Fitting a minibinder to the helices of a WXG100 protein

A binder for this site has to cover greasy and charged surface at once. The target, a WXG100 family type VII secretion target from Ectothiorhodospira mobilis, presents helices on which aromatic and small aliphatic side chains lie close to glutamates and arginines. Burying the former can pay well, but stripping water from the latter is costly unless they find a partner. All structures and outcomes here are computed predictions, untested by experiment.

The target sequence is: MAGDTLFYAGLAGARQDRIDRLKRYNRELQGYVDSLDAQVQQLNQALQSWQEEAVEGRASAGVALKAFKEVTGKTVREHFGDAETDRRVALEREDYKKFQGLR

The starting minibinder, 69 residues long, is: MSEPLTPRSHRRAKRRFRRTFFIIYRTLRRRLGLSSEQADEIRRAIDEADFPEAARLIRAAVREARRRS

A model of the two together, with the target as the first chain:
């Protein structure tokens, strides 16, 4: 009786230890899933914001190009020509960097 | 939009809009004789990538210049 009880208590203890390890692992996996879900939600919000910014940027650029054409009588490309427009884009890139770095 | 929306493509589009606005801004600043205050407002909006605001300010400056001419 006592020997049988101690033997079964040892087997039950080993099985309980395995159950406890599996439960802990399951909780860790659930925490990881929750973390990934939060990251997906943050990325979806950022993606939606980027889509809205792109639409707004295109519309805003159209307004500015129309204003340019109203004042100069030409589009930017018509006013400067393709080669000169490309050269001015490169120069403005350098000026813009300098402007941000100094001011 | 012809390319997929990724963080890199978003940053590229933003830089492209800034360059376009800055070219327009420099030309119109000279042609319209913008005050320091007007020029600074437009420039600030471009720097912050607030393109709707930049466009609004540019449009307002053109309208104001035409009323004065």
């Amino acid at each position: 009786m006592a020997g049988d009880t101690l033997f079964y208590a040892g087997l039950a203890g080993a099985r309980q230890d395995r159950i406890d390890r599996l439960k802990r692992y399951n909780r860790e996996l659930q925490g990881y899933v929750d973390s990934l879900d939060a990251q997906v939600q943050q990325l979806n919000q950022a993606l939606q914001s980027w889509q809205e910014e792109a639409v707004e940027g295109r519309a805003s650029a159209g307004v500015a190009l129309k204003a340019f054409k109203e004042v100069t009588g030409k589009t930017v490309r018509e006013h400067f020509g393709d080669a000169e427009t490309d050269r001015r884009v490169a120069l403005e890139r350098e000026d813009y960097k300098k402007f941000q770095g100094l001011r | 939009m012809s390319e997929p929306l990724t963080p890199r493509s978003h940053r590229r589009a933003k830089r492209r809009f800034r360059r376009t606005f800055f070219i327009i801004y420099r030309t119109l600043r000279r042609r319209l004789g913008l005050s320091s205050e007007q020029a600074d407002e437009i420039r600030r909006a471009i720097d912050e990538a607030d393109f709707p605001e930049a466009a609004r300010l540019i449009r307002a400056a053109v309208r104001e210049a035409r009323r004065r001419s």

The binder lays its first helix along the site, with its third helix alongside. Mutations are always in the binder, and each mutant is compared with its parent, the best design up to that point.

Do Met1 to Leu and Thr27 to Val make this a weaker binder? Not weaker; it is predicted to be far stronger, and becomes the parent. Neither residue at position 1 holds a steady contact. Thr27, in the first helix, rests on the target's Phe68, and valine keeps that contact while adding the target's His79. Trading a hydroxyl for a methyl plausibly suits these aromatic neighbours, although the mutations are not tested separately.

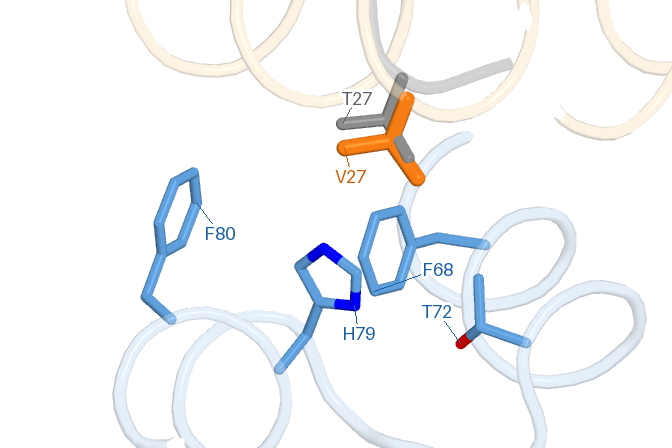
Thr27 to Val near target Phe68, His79 and Phe80, with the old side chain gray, the new one orange and target residues blue. Only one of the repeated predictions is pictured each time, with dashes for its possible hydrogen bonds; only those that persist from model to model count as bonds in the text.

How do Phe21 to Tyr and Phe51 to Arg alter recognition of the target? Predicted recognition worsens greatly, and no reliable pose emerges. In the parent, Phe21 lies against the target's Ser60, Ala61 and Ala64, while Phe51, in the third helix, grazes target Gly57 and Ser60. Small residues let a ring come close to the backbone, so an added hydroxyl may lack room, or the new charge may be unwelcome.

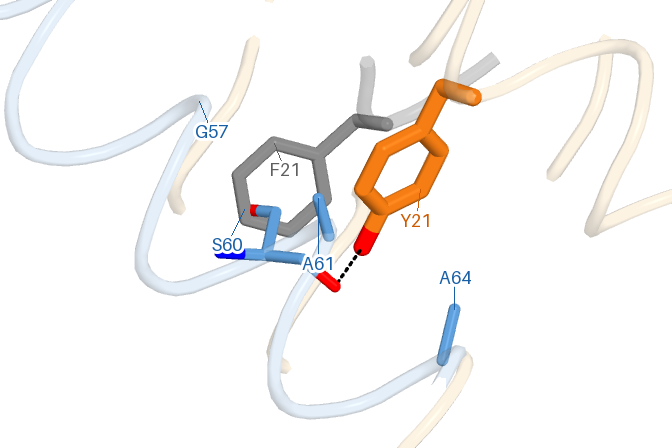
Phe21 to Tyr, with target Gly57, Ser60, Ala61 and Ala64.

Should Leu32 to Phe be considered a downgrade? Yes, a large one in predicted binding. Leu32, in the first helix, sits against the target's Val71, whereas the mutant has no convincing placement on the target. Both side chains are hydrophobic, so the likely trouble is shape: a broad, rigid ring may not fit where a branched chain does.

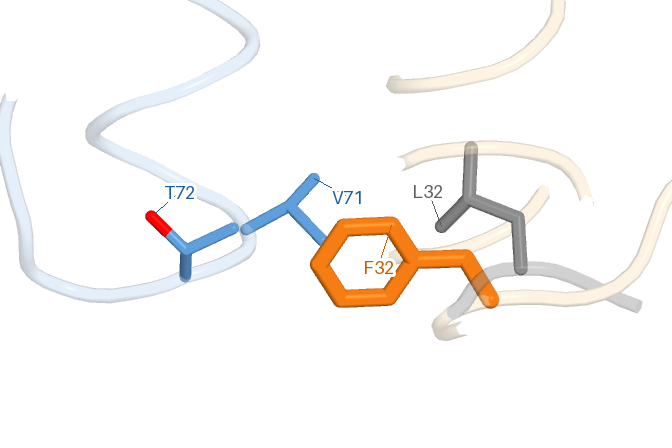
Leu32 to Phe beside target Val71 and Thr72.

Would Ile58 to Leu strengthen the grip? No, predicted binding stays roughly where it is, and the parent is kept. Ile58, in the third helix, only brushes the target's Ala64 and Ala67, and leucine brushes just Ala64. Elsewhere, the binder's Arg18 settles on target Tyr96, while its Arg19 meets the like-charged target Arg93. Swapping isomers at so marginal a contact seems to matter little.

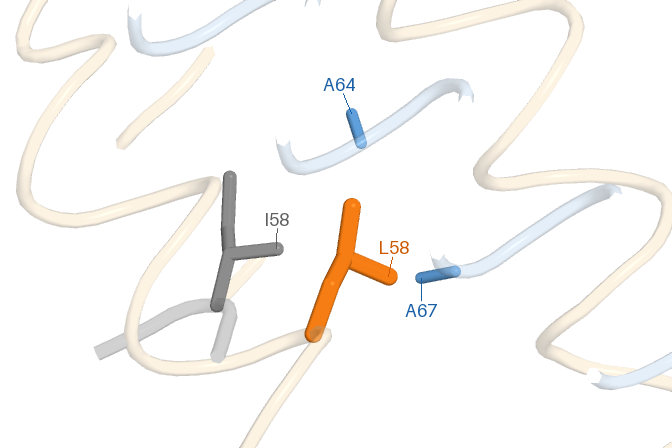
Ile58 to Leu near target Ala64 and Ala67.

Is binding lower or higher after His10 to Ser and Arg66 to Trp? Much lower, by prediction, with no dependable pose. His10, early in the first helix, leans on the target's Trp50 and hydrogen bonds to its Glu53. Arg66, in the third helix, forms a salt bridge with target Glu70. Serine has little reach and tryptophan no charge, so either change could be responsible.

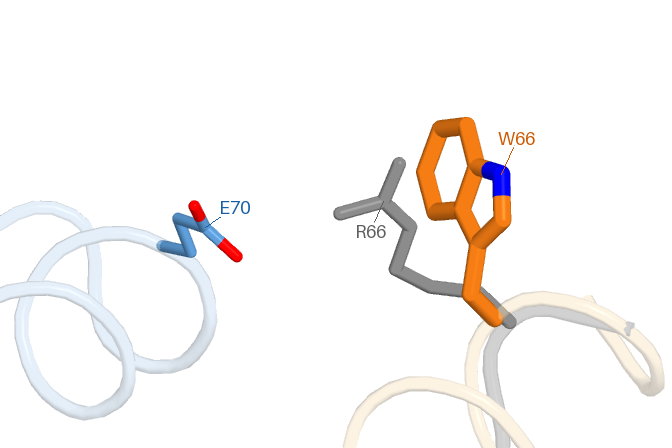
Arg66 to Trp beside target Glu70.

Might Leu5 to Ala and Arg66 to Val weaken the binder? Yes, it is predicted to be far weaker, and its position becomes uncertain. Leu5, in the leading loop, covers the target's Leu47 and Gln51, which alanine is probably too short to do. Valine, meanwhile, cannot form the salt bridge to target Glu70, so a greasy contact and a charged one are at stake together.

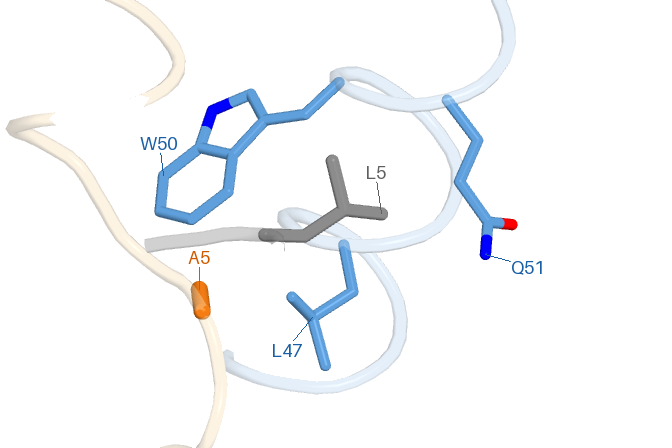
Leu5 to Ala, with target Leu47, Trp50 and Gln51.

What do Phe22 to Met and Ala49 to Leu do to recognition? It improves in the prediction, and this mutant becomes the parent. Neither old residue has a steady contact in the preceding parent. Now Met22 lies against the target's Glu92, and Leu49, in a loop, skims its Tyr96. The binder's Lys14 and Arg18 gain salt bridges to target Glu53 and Asp95, and its Leu5 reaches target Trp50, though its Ile23 leaves target Phe80. Flexible methionine may help the first helix settle, but the credit belongs to the pair.

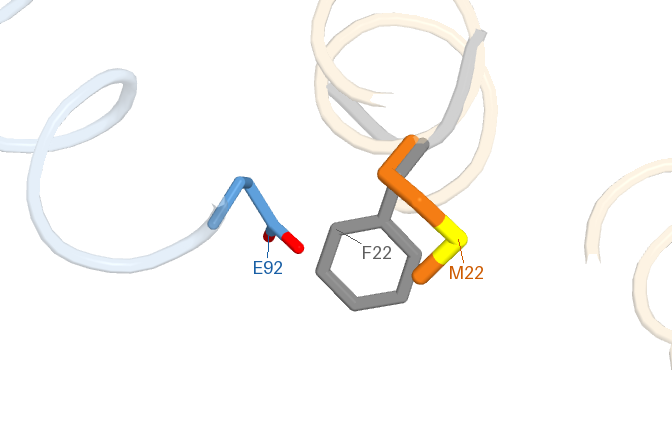
Phe22 to Met beside target Glu92.

Is the mutant with Phe17 to Leu and Ala55 to Leu a step down? Yes, a steep predicted drop, leaving no trustworthy pose. Phe17, in the first helix, covers the target's Gly57 and Arg58, and Ala55, in the third, nestles against target Ser60 and Val63. One mutation removes a flat ring and the other adds bulk at a close approach; this mutant alone cannot tell us which matters.

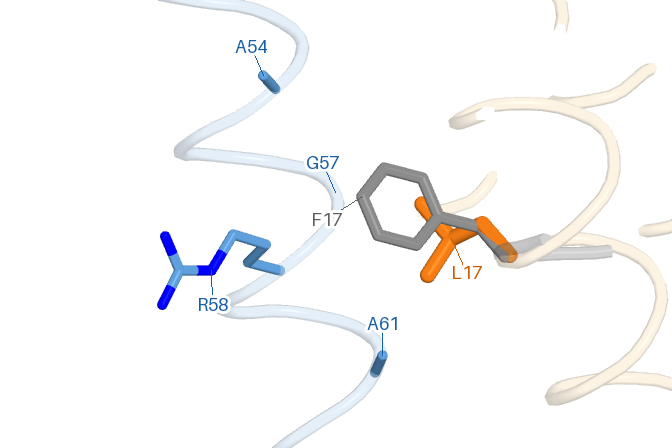
Phe17 to Leu, with target Ala54, Gly57, Arg58 and Ala61.

Would Ile23 to Val and Phe51 to Lys tighten the hold on the target? No, the predicted hold is far weaker, with no settled pose. Ile23, in the first helix, touches the target's Arg88 and Val89, and valine may fall short of them. Phe51 only grazes target Ser60, yet both mutants placing a positive charge there fare badly. Its ring may support the binder's own fold, though neither mutant isolates it.

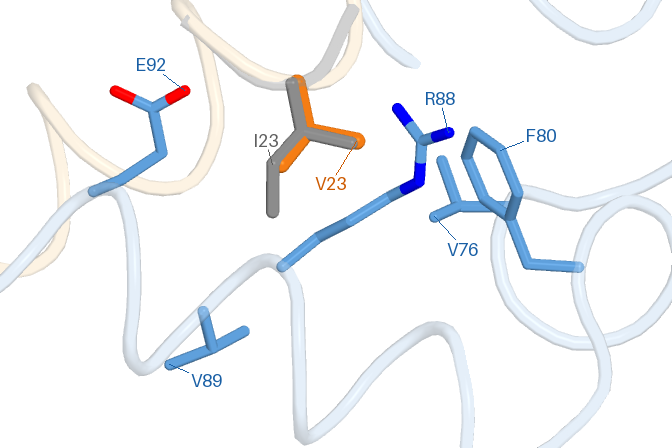
Ile23 to Val, with target Phe80, Arg88 and Val89.

Does binding fall or rise with Arg15 to Leu and Arg31 to Trp? It is predicted to fall sharply, and the complex is poorly defined. These first-helix arginines rest on the target's Tyr96 and Val71, respectively. Arginine can lay its long stem on a nonpolar surface while keeping its charged tip in water, an arrangement that leucine and tryptophan cannot copy and that may matter at either spot.

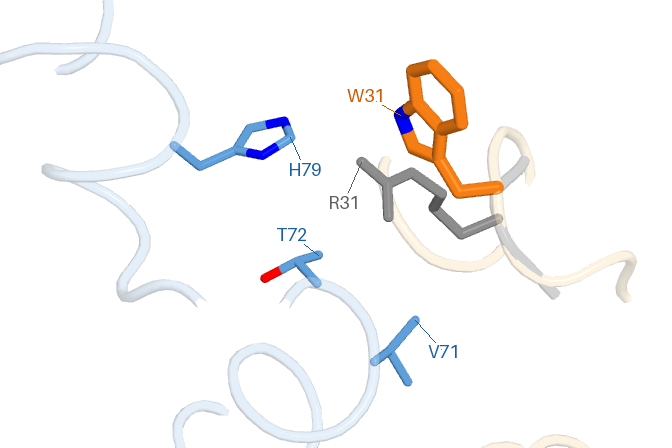
Arg31 to Trp near target Val71, Thr72 and His79.

Do Pro7 to Gly and Arg66 to Ile leave a weaker binder? Yes, far weaker as modelled, with no clear way to dock. Pro7, at the start of the first helix, sits on the target's Trp50, and glycine gives up both its ring and its rigidity. Every mutant that removes Arg66 from beside target Glu70 does poorly, which suggests that the charge helps, but each carries another mutation too.

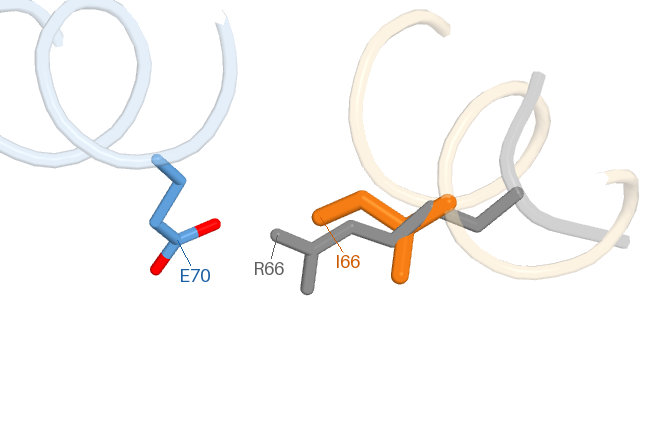
Arg66 to Ile beside target Glu70.

How does recognition respond to His10 to Asn and Phe17 to Leu? Predicted recognition is about unchanged, so the parent stays. Asn10 keeps the target's Trp50 but loses the hydrogen bond to its Glu53, and Leu17 keeps target Gly57 but not Arg58. The binder's Thr20 and Arg59 also slip off target Leu65 and Val63. These contacts appear dispensable, and tolerance of Leu17 points to Ala55 to Leu as the likelier cause of that earlier loss.

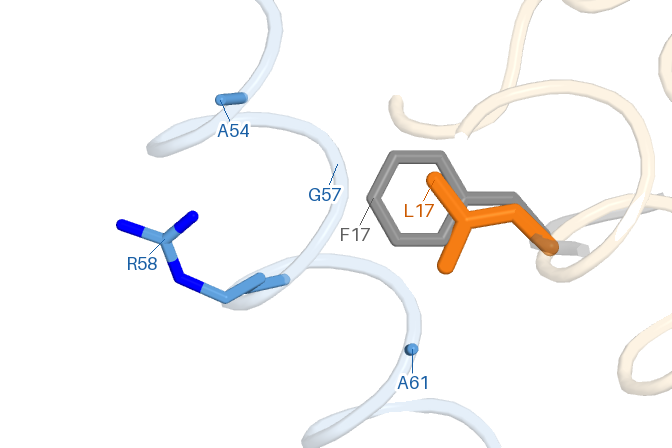
Phe17 to Leu amid target Ala54, Gly57, Arg58 and Ala61.

Should we count Arg18 to Glu with Arg31 to Thr as a downgrade? Yes, a severe predicted one, without a credible pose. Arg18 pairs with the target's Asp95 and lies on its Tyr96, so glutamate would put negative charge beside negative charge. Threonine may also be too short to reach target Val71 as Arg31 does. Either could account for the result.

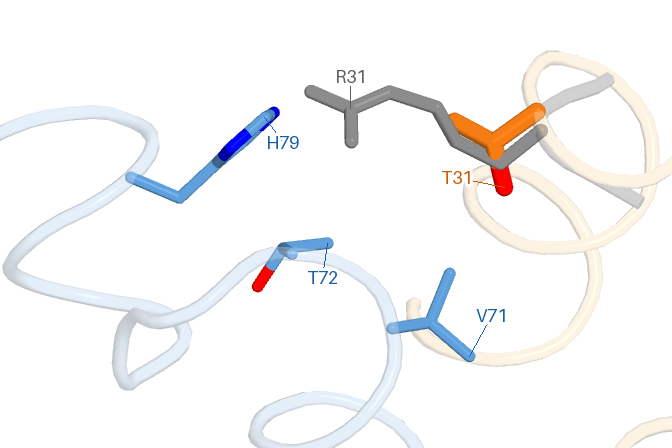
Arg31 to Thr near target Val71, Thr72 and His79.

Could Asp47 to Ile and Val62 to Tyr give a firmer grip? No, the computed grip weakens greatly, and no firm placement is found. Asp47, in the second helix, touches the target's Phe99. Val62, in the third, joins the binder's Leu28, Arg31 and Leu32 around target Val71. A tyrosine could overfill that cluster, though the isoleucine cannot be ruled out.

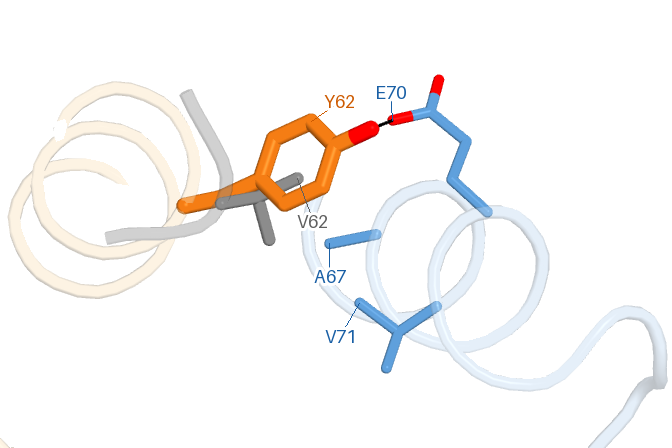
Val62 to Tyr, with target Ala67, Glu70 and Val71.

Is binding lower or higher after Arg19 to Ile? Higher, the prediction says, and the mutant becomes the parent. Arg19, in the first helix, lies against the target's Val89, Glu92 and Arg93, bringing its positive charge close to that of Arg93. Isoleucine touches the same residues with no charge. The gain belongs to this mutation alone, and probably comes from easing repulsion while keeping the packing.

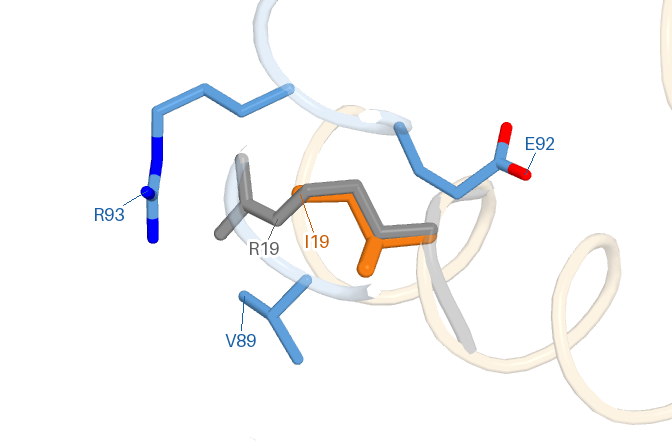
Arg19 to Ile, with target Val89, Glu92 and Arg93.

Might Arg18 to Tyr and Asp47 to Arg make the binder weaker? Not weaker, just about equivalent in predicted strength, and the parent stands. Tyr18 stays on the target's Tyr96 and replaces the salt bridge to its Asp95 with a hydrogen bond. Arg47 keeps target Phe99, forms its own bridge to Asp95 and makes a backbone hydrogen bond with target Gln100, while the binder's Leu5 loses target Leu47. The gains and losses may simply cancel.

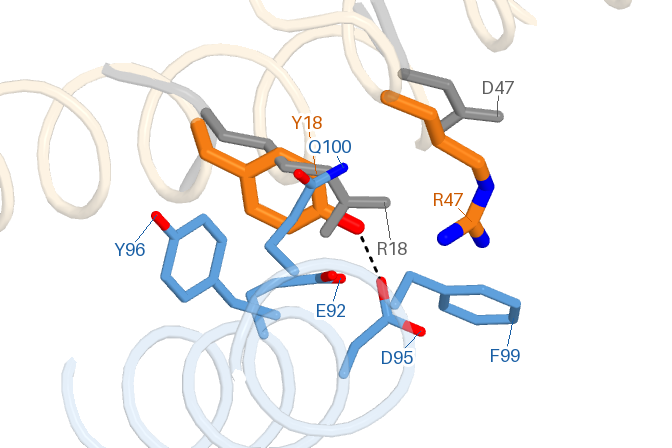
Arg18 to Tyr and Asp47 to Arg, with target Asp95, Tyr96, Phe99 and Gln100.

How does Arg18 to Tyr alone affect recognition? It is predicted to be essentially unchanged, and the mutation is not kept. Tyrosine again lies on the target's Tyr96 and hydrogen bonds to its Asp95. A long side chain ending in a hydrogen bond donor seems sufficient here, with or without a positive charge.

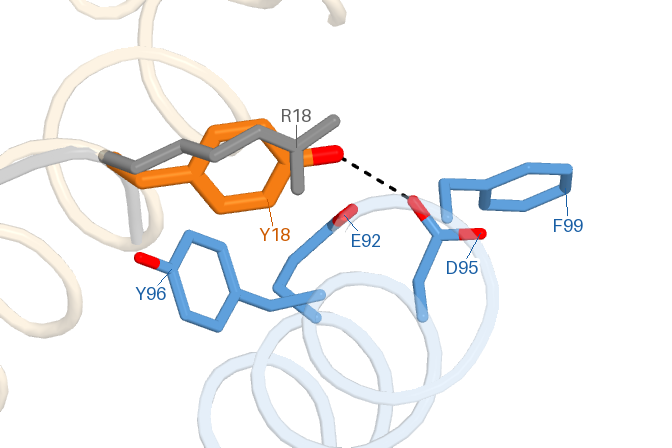
Arg18 to Tyr, with target Glu92, Asp95, Tyr96 and Phe99.

Is Asp47 to Arg by itself a downgrade? No, essentially a lateral move in predicted binding, so the parent remains. Arginine touches the target's Phe99 just as aspartate does. The bridge to target Asp95 does not appear, perhaps because the binder's Arg18 still claims that partner. Position 47 seems indifferent to the sign of its charge.

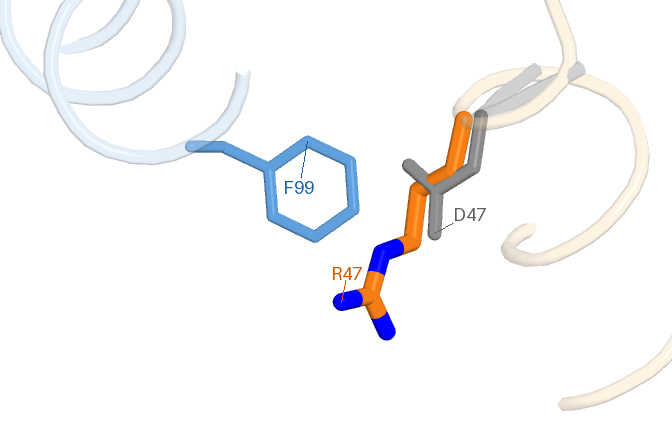
Asp47 to Arg beside target Phe99.

Would Ile24 to Val strengthen the grip? No, modelled binding stays about level, and the parent is retained. Ile24, in the first helix, contacts the target's Ala64, Leu65 and Phe68, and the shorter valine loses Leu65. The binder's Ile23 and Leu28 pick up target Val76 and Ala67, respectively, which may compensate.

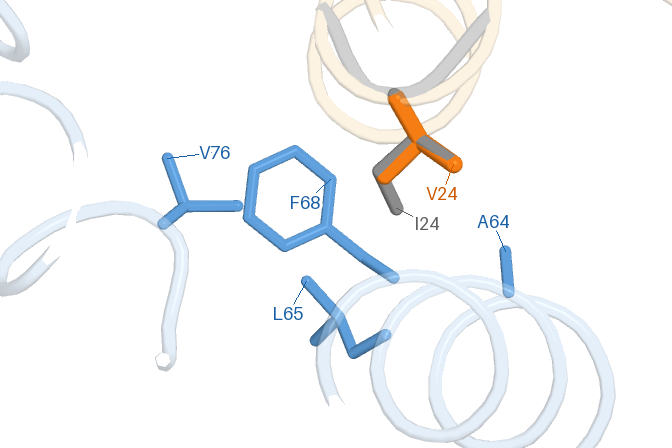
Ile24 to Val, with target Ala64, Leu65, Phe68 and Val76.

The best design overall therefore carries Met1 to Leu, Arg19 to Ile, Phe22 to Met, Thr27 to Val and Ala49 to Leu. It is predicted to bind far better than the starting design, with a confidently modelled interface.

Its sequence is: LSEPLTPRSHRRAKRRFRITFMIIYRVLRRRLGLSSEQADEIRRAIDELDFPEAARLIRAAVREARRRS

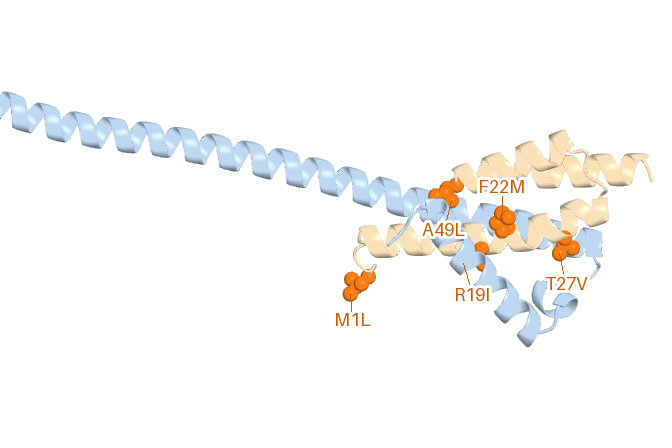
The whole final complex, with the target pale blue, the binder pale orange and side chains that differ from the start as orange spheres.

What, then, does this target want? The predictions favor a first helix with a closely fitted nonpolar face: Phe21 over the target's Ser60, Ala61 and Ala64, aliphatic residues at 24, 27 and 28 around target Phe68, and Leu32 on target Val71. They favor uncharged Ile19 beside target Arg93, with Met22 and Ile23 along the same target helix. The binder's Leu5 and Pro7 cover target Leu47 and Trp50, and its small Ala55 and Val62 let the third helix lie close.

Around that face, the predictions favor partners for the target's acids: binder Lys14 for Glu53, Arg26 for Glu92, Arg59 and Arg66 near Glu70, and arginine or tyrosine at 18 for Asp95. Binder positions 10, 17, 24, 47 and 58 tolerate some change without gain. The clearest things to avoid are a ring at 32 and a positive charge at 19. Paired mutations also caution, less decisively, against extra bulk at 21, 55 or 62, an acid at 18, a positive charge at 51, and giving up Arg31 or Arg66.